# Reading a nanobody interface, one mutation at a time

The target is a thioesterase domain-containing protein from a Chloroflexota bacterium, possibly just one domain of it: MPVRLPQPDQYGPFSDLVGLTISRGEYGYCECVVNVSEKLLNSVNVVHGGVISTMADFGMAAALFTTFDEGELPATIEMKVSYLASVTSGVLTCESRLIHRAGGIAFVESEIKNDGRLVAKGTGTYRVYRPPRAGTG

The starting binder is a nanobody: QVQLQESGGGLVQAGGSLRLSCVASGRLSSLSVNVWFRQAPGKERKFVAAIGDGSTKYAESVKGRFTISRDNAKNTVHLQMNSLKPEDTAVYYCHSFDFSKFKKYWGKGTQVTVSS

In silico complex, binder last:
């Protein structure tokens, strides 16, 4: 099966493969969208859980990244998605929010909805750190 | 490539006002959030205020005193700082995150000094 080639200035080839776009972004917040298409369905004609976890992963990372100072990097401690309802068609919307950041630890949450109905929830716990510095200023 | 330049810093007496500006010299998408951070001597950079598409957010320490605004036609973000206190003394950094390209941009900072 031919793989869809990435487009310039998009969110990267994996996001393009899934059809993920960002519809809204604020400080500590990201909303992304996937239109359900046949290629995203599993063998029983429901959206593959991997699509949903991709939306949560991308959205939570983007929301957290908005809060980074220059030189800060993330390290994922844990990410979890709870699948609450199956999805067969329509539009998936994932809203992700930074909930708490203190002491180099960040907690981010996401909600995934299908045409307004909650279908999954995500959580992410991250370490936020700075690589060793070259000198003192 | 986008470059950010802050201006409007300076020395002001407590209770006074300053207006900071941050001009972007390149193309930012409509999916961009602009943020002000500040760094006091010997401290970490701290969030001050942010503006996205129709939404603003403020650190608790500046609510009611600072107002962030954005002029998209001029690629400029402003931070109006009123009722300034000595603890507002810091280097103020402009930051933009462009969600469409997943890229962050930083300015070089502008010094604000509030004398008592």
């Amino acid at each position: 099966m031919p793989v869809r080639l990435p487009q310039p200035d998009q969110y990267g080839p994996f996001s393009d493969l899934v059809g993920l776009t960002i519809s809204r972004g604020e400080y500590g917040y990201c909303e992304c969208v996937v239109n359900v298409s046949e290629k995203l369905l599993n063998s029983v004609n429901v959206v593959h859980g991997g699509v949903i976890s991709t939306m949560a992963d991308f959205g939570m990372a983007a929301a957290l990244f908005t809060t980074f100072d220059e030189g800060e990097l993330p390290a994922t401690i844990e990410m979890k998605v709870s699948y609450l309802a199956s999805v067969t068609s329509g539009v998936l919307t994932c809203e992700s929010r930074l909930i708490h950041r203190a002491g180099g630890i960040a907690f981010v949450e996401s909600e995934i909805k299908n045409d307004g109905r909650l279908v999954a929830k995500g959580t992410g716990t991250y370490r936020v750190y700075r690589p060793p510095r070259a000198g003192t200023g | 490539q986008v470059q950010l330049q802050e201006s409007g810093g300076g020395l002001v007496q407590a209770g006074g006002s300053l207006r900071l500006s941050c001009v972007a010299s390149g193309r930012l998408s409509s999916l961009s959030v602009n943020v002000w951070f500040r760094q006091a001597p010997g401290k970490e950079r701290k969030f001050v205020a942010a503006i996205g598409d129709g939404s603003t957010k403020y650190a608790e320490s500046v609510k009611g005193r600072f107002t962030i605004s954005r002029d998209n036609a001029k690629n400029t973000v402003h931070l109006q700082m009123n009722s300034l206190k000595p603890e507002d003394t810091a280097v103020y950094y402009c930051h933009s995150f462009d969600f469409s390209k997943f890229k962050k941009y930083w300015g070089k900072g502008t010094q604000v000094t509030v004398s008592s």

Residues are numbered sequentially along each chain, without an antibody numbering scheme. Nothing here is measured in an experiment; every structure and every effect on binding is a computational prediction.

The site includes a target strand from Ile22 to Glu26, the loop residue Tyr27, a helical face bearing Phe58, Ala62, Phe65 and Thr66, and a loop with Phe68, Asp69 and Glu70. The binder's CDR1 and CDR2 meet the strand and Tyr27, while CDR3 covers the helical face. In its framework, Arg45 forms salt bridges with target Asp69 and Glu70, Trp106 lies against the same pair, and Phe47 rests on Tyr27.

Each candidate is made from, and compared with, the best design so far, called the incumbent.

## V35R

Does V35R make the nanobody a weaker binder? Yes, far weaker, by prediction. Binder Val35 rests against target Tyr27, but with arginine no reliable complex emerges. A long, charged side chain probably cannot fit this snug, nonpolar spot.

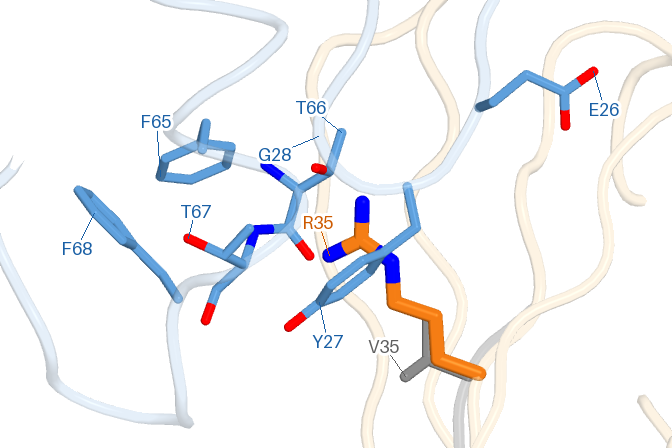
V35R placed on the incumbent's pose near target Tyr27 and Thr66, with the old side chain gray, the new one orange and target residues blue. The close-ups each come from a single predicted structure, whose polar contacts are dashed; a bond that most other predictions lack is treated as absent in the text.

## V35W

What verdict would you give V35W? Strongly unfavourable; predicted binding falls. The valine's contact with target Tyr27 again gives way to an uncertain pose. Tryptophan is uncharged, so bulk is the likely problem shared with arginine.

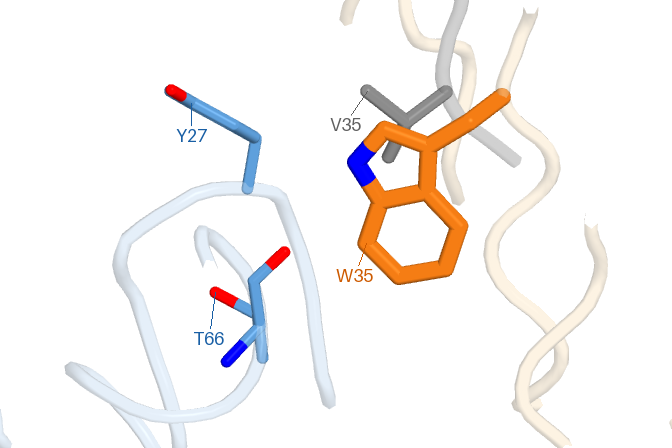
V35W beside target Tyr27 and Thr66.

## S100D

Is S100D harmful or helpful? Neither, the predictions suggest. Ser100 in CDR3 only grazes target Gln10 and Tyr11, and aspartate grazes just Tyr11. Binder Lys104 stops nestling against target Phe68, at little apparent cost. The incumbent stays.

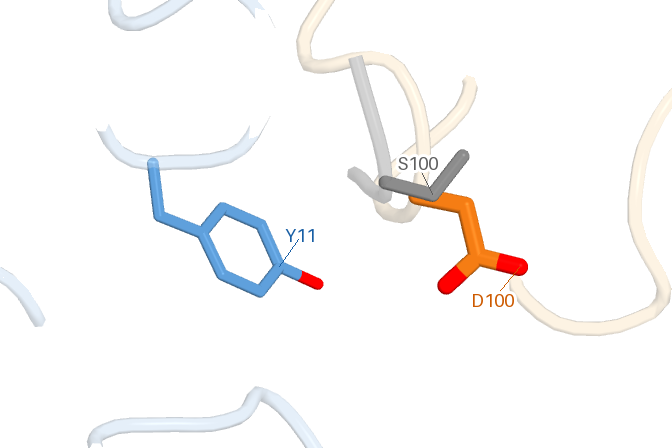
S100D beside target Tyr11.

## F99L

Suppose someone swaps in F99L. Is that an upgrade? Yes, a predicted upgrade, and it becomes the incumbent. Phe99 in CDR3 contacts target Ile22, Gly25, Cys30 and Thr66. Leucine keeps Ile22 and Gly25 and adds a backbone hydrogen bond to target Tyr11.

Elsewhere, binder Leu31 and Asp53 gain target Arg24, Val33 trades target Tyr27 for Gly25, and Lys104 loses its packing against target Phe68. The smaller hydrophobic side chain may let the loops settle closer to the strand.

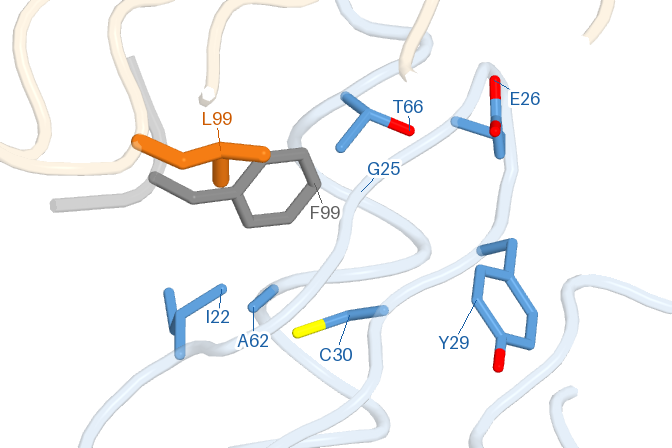
F99L among target Ile22, Gly25, Cys30 and Thr66.

## K101T

Should you expect K101T to leave binding intact? No, it changes predicted binding for the worse. Lys101 in CDR3 brushes target Gln10, and threonine brushes Pro8 instead. Binder Val33 and Leu99 even regain target Tyr27 and Thr66, respectively, so the contacts do not explain the decline. Lysine stays.

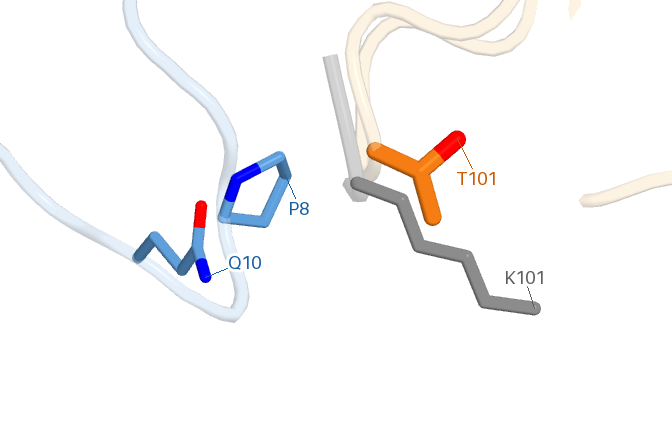
K101T near target Pro8 and Gln10.

## F97N

Does F97N weaken binding? Yes, sharply, according to the model. Phe97 in CDR3 lies against target Phe65 and Thr66, whereas the asparagine candidate finds no convincing placement. A small polar amide presumably cannot replace the ring's broad nonpolar surface.

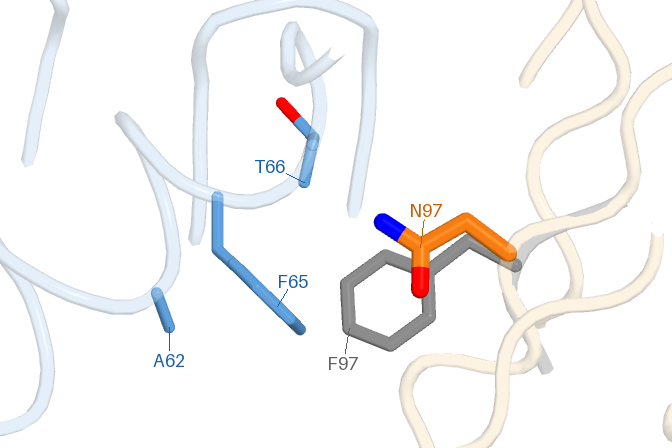
F97N placed on the incumbent's pose near target Ala62, Phe65 and Thr66.

## V33L

How would you judge V33L? Very favourably; predicted binding rises greatly, making this the new incumbent. Val33 in CDR1 touches target Gly25 and Glu26. Leucine gives up Gly25 but spans Glu26, Tyr27 and Thr66, so its extra reach seems to bridge the strand and the helical face.

Binder Phe37 also gains target Asp69, while Asp53 loses its contact with target Arg24 and a backbone hydrogen bond with Gly25.

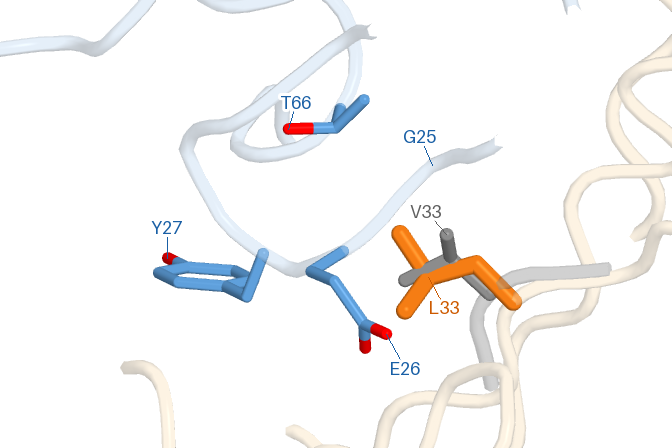
V33L among target Gly25, Glu26, Tyr27 and Thr66.

## L31F

Does L31F help or harm? It is predicted to do considerable harm. Leu31 in CDR1 lies along target Ile22, Ser23 and Arg24, but phenylalanine only skims Ile22. A new hydrogen bond from binder Asp53 to the backbone of target Gly25 does not compensate. The rigid ring apparently fits the strand poorly.

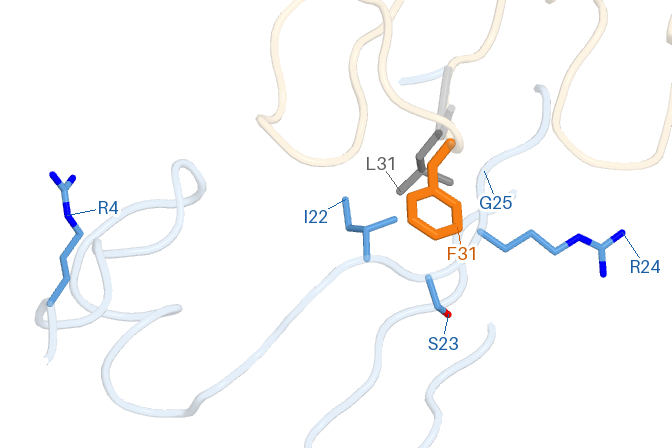
L31F beside target Ile22, Ser23 and Arg24.

## F97W

Would swapping in F97W be an upgrade? No, a steep predicted downgrade. Where phenylalanine sits against target Phe65 and Thr66, tryptophan leaves the binder without a dependable pose. Taken with asparagine, this suggests the position needs a nonpolar side chain of closely matched size.

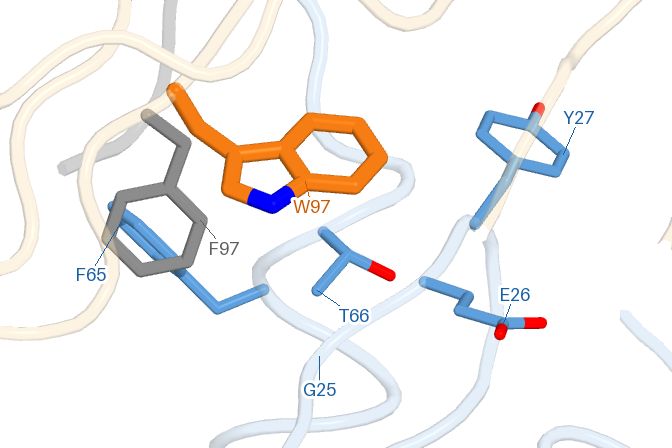
F97W beside target Phe65, Thr66 and Tyr27.

## D53Y

Would D53Y preserve binding or change it? Change it, much for the worse in the prediction. Asp53 in CDR2 makes a backbone hydrogen bond to target Glu26, and with tyrosine the complex becomes uncertain. Although that bond involves the main chain, a large ring may disturb the loop that positions it.

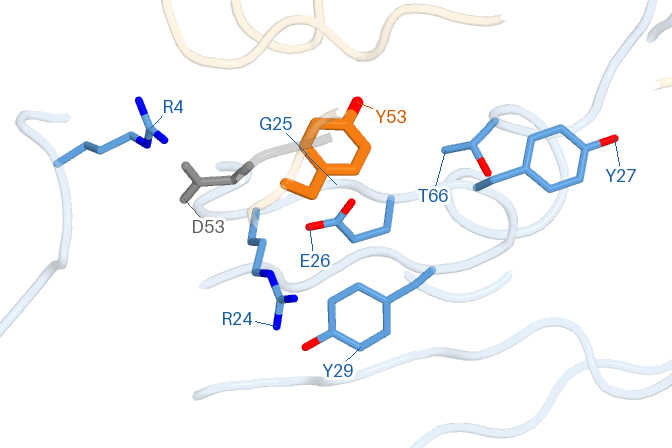
D53Y placed on the incumbent's pose near target Arg24, Gly25 and Glu26.

## L31T

Is the binder weaker with L31T? Yes, it is expected to be much weaker. Threonine keeps no consistent hold on the target, forfeiting leucine's contacts with Ile22, Ser23 and Arg24. Binder Phe37 also loses target Asp69. Threonine is probably too short and polar, just as phenylalanine seems too bulky.

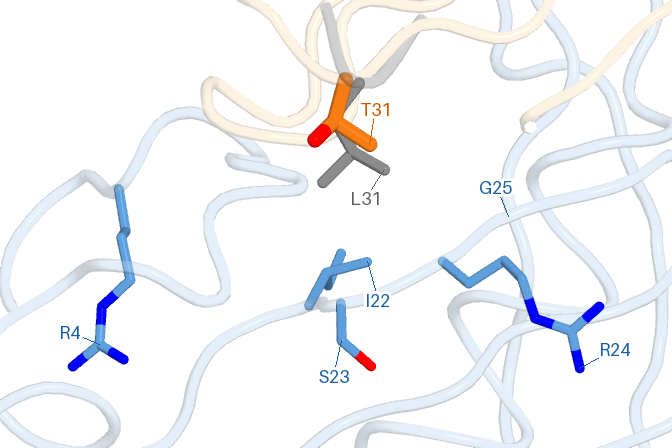
L31T beside target Ile22, Ser23 and Arg24.

## V35I

What is your verdict on V35I? Neutral; computed binding is about flat, and valine stays. Isoleucine keeps the contact with target Tyr27, though binder Gly52 loses its backbone hydrogen bond to target Glu26. There appears to be room for one extra carbon here, but not for arginine or tryptophan.

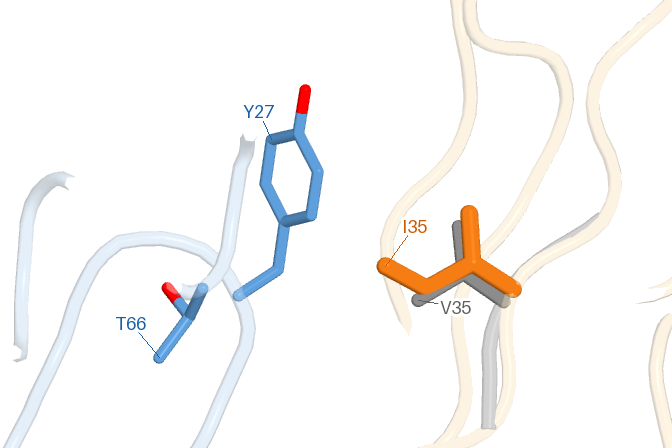
V35I beside target Tyr27 and Thr66.

## G52D

Is G52D helpful or harmful? Very harmful, the model indicates. Gly52 in CDR2 makes a backbone hydrogen bond to target Glu26, and the aspartate candidate has no trustworthy pose. Adding a side chain could crowd this close approach, and its negative charge could repel the glutamate.

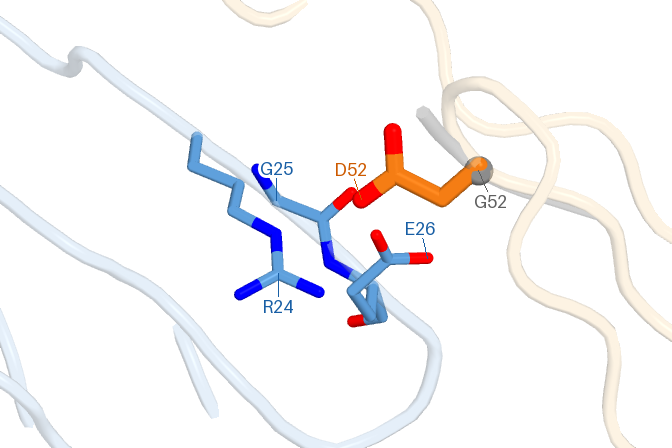
G52D placed on the incumbent's pose near target Arg24, Gly25 and Glu26.

## S100G

Suppose S100G goes in. Is that an improvement? No, more of a wash in predicted binding, so serine remains. Light contact with target Gln10 and Tyr11 shrinks to Tyr11 alone. The serine side chain seems to contribute little.

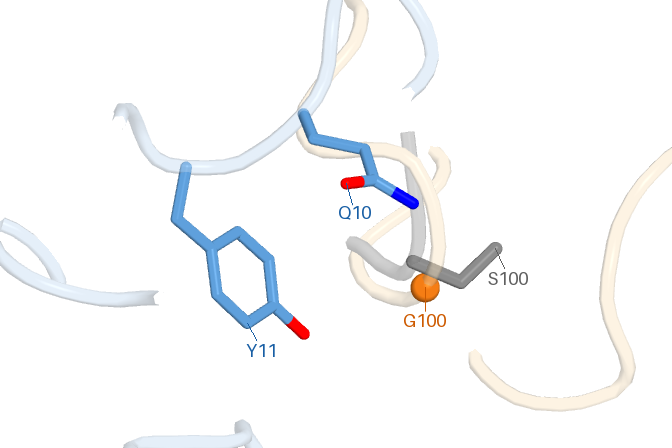
S100G near target Gln10 and Tyr11.

## L31Y

Should you expect binding to change with L31Y? Yes, it is predicted to become far worse. Tyrosine leaves target Ile22, Ser23 and Arg24 and leans on Arg4 instead, while binder Gly52 loses its hydrogen bond to target Glu26. As with phenylalanine, a ring seems unable to occupy leucine's place along the strand.

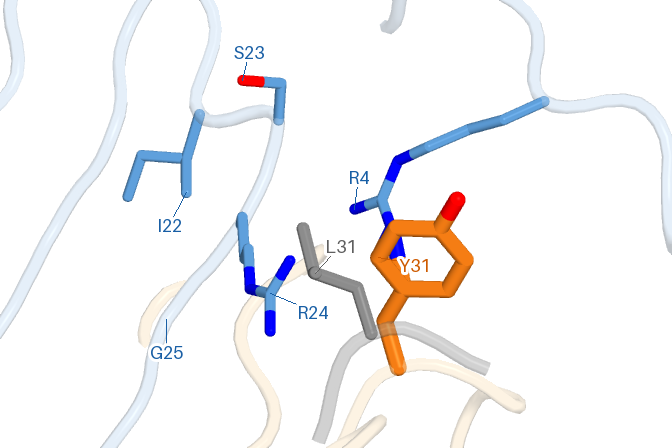
L31Y near target Arg4, Ile22, Ser23 and Arg24.

## L33H

Does L33H make for a weaker binder? Yes, drastically so in the model. Leucine's bridge across target Glu26, Tyr27 and Thr66 is replaced by an unresolved binding mode. Valine and leucine are both accommodated, so this spot likely prefers an aliphatic side chain to a polar ring.

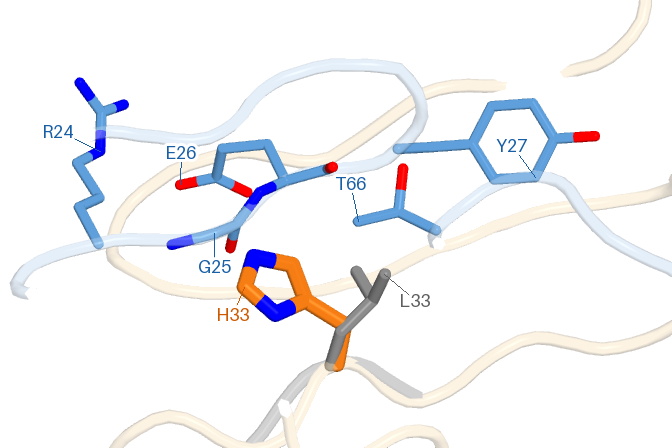
L33H placed on the incumbent's pose near target Glu26, Tyr27 and Thr66.

## S100M

How would you rate S100M? Neutral; predicted binding hardly moves, and the incumbent stands. Methionine extends serine's glancing contacts with target Gln10 and Tyr11 to Arg4 and Gln7, while binder Leu31 loses target Arg24. As with aspartate and glycine, nothing engages firmly, which suggests a tolerant position at the rim.

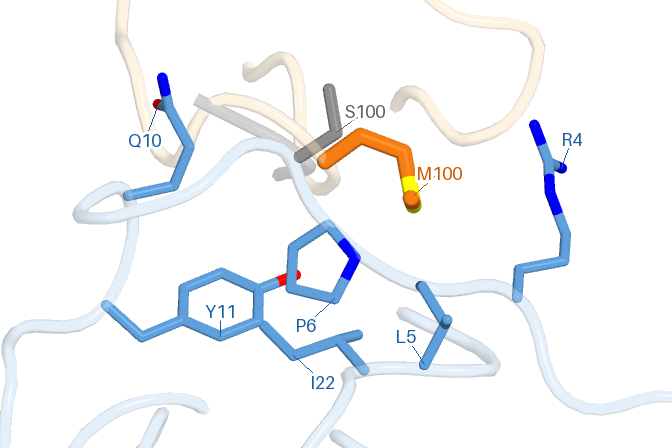
S100M near target Arg4, Gln10 and Tyr11.

## K104L

Is K104L a help or a harm? A serious harm, going by the prediction. Lys104 in CDR3 lies against target Phe65 and hydrogen-bonds to the backbone of Phe65 and Phe68. With leucine, no credible pose is found. The lysine's amino group probably caps exposed carbonyls near the helix end, which a hydrocarbon cannot do.

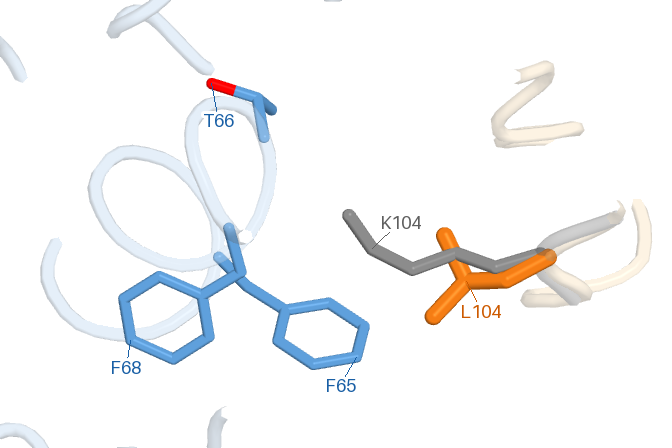
K104L placed on the incumbent's pose near target Phe65, Thr66 and Phe68.

## What this target wants

The best design carries F99L and V33L. It is predicted to bind far better than the start, with a confidently modelled interface.

Its sequence is: QVQLQESGGGLVQAGGSLRLSCVASGRLSSLSLNVWFRQAPGKERKFVAAIGDGSTKYAESVKGRFTISRDNAKNTVHLQMNSLKPEDTAVYYCHSFDLSKFKKYWGKGTQVTVSS

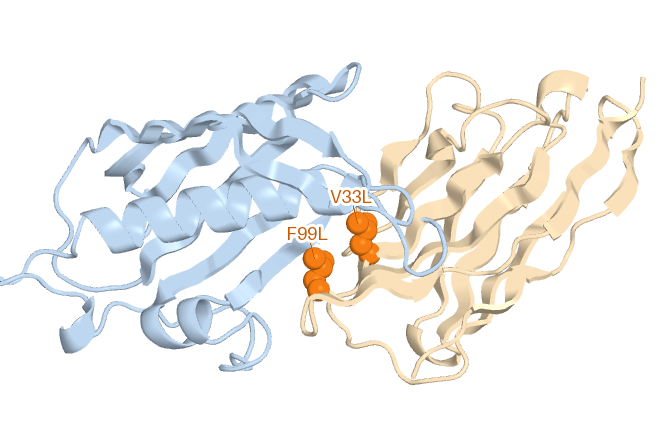
The final complex, with the target pale blue, the binder pale orange and the side chains of F99L and V33L as orange spheres.

The predictions favor closely fitted aliphatic side chains along the target's strand and Tyr27. That means leucine at binder position 31 against Ile22 to Arg24, leucine at 33 reaching to Thr66, leucine at 99 against Ile22 and Gly25, and valine or isoleucine at 35. On the helical face, they favor Phe97 for its fit and Lys104 for its hydrogen bonds to the target backbone. In CDR2, they favor keeping Gly52 and Asp53 beside target Glu26.

Binder Phe102 on the helical face, Phe47, Ala50 and Lys57 around target Tyr27, and Phe37, Arg45 and Trp106 at the acidic loop also contribute modelled contacts, though no mutation tests them. Position 100 accepts varied side chains without gain, while lysine is preferred to threonine at 101 for unclear reasons.

Above all, the predictions argue against crowding the core with larger rings, putting polar or charged groups into its nonpolar contacts, and removing the lysine that grips the target's backbone.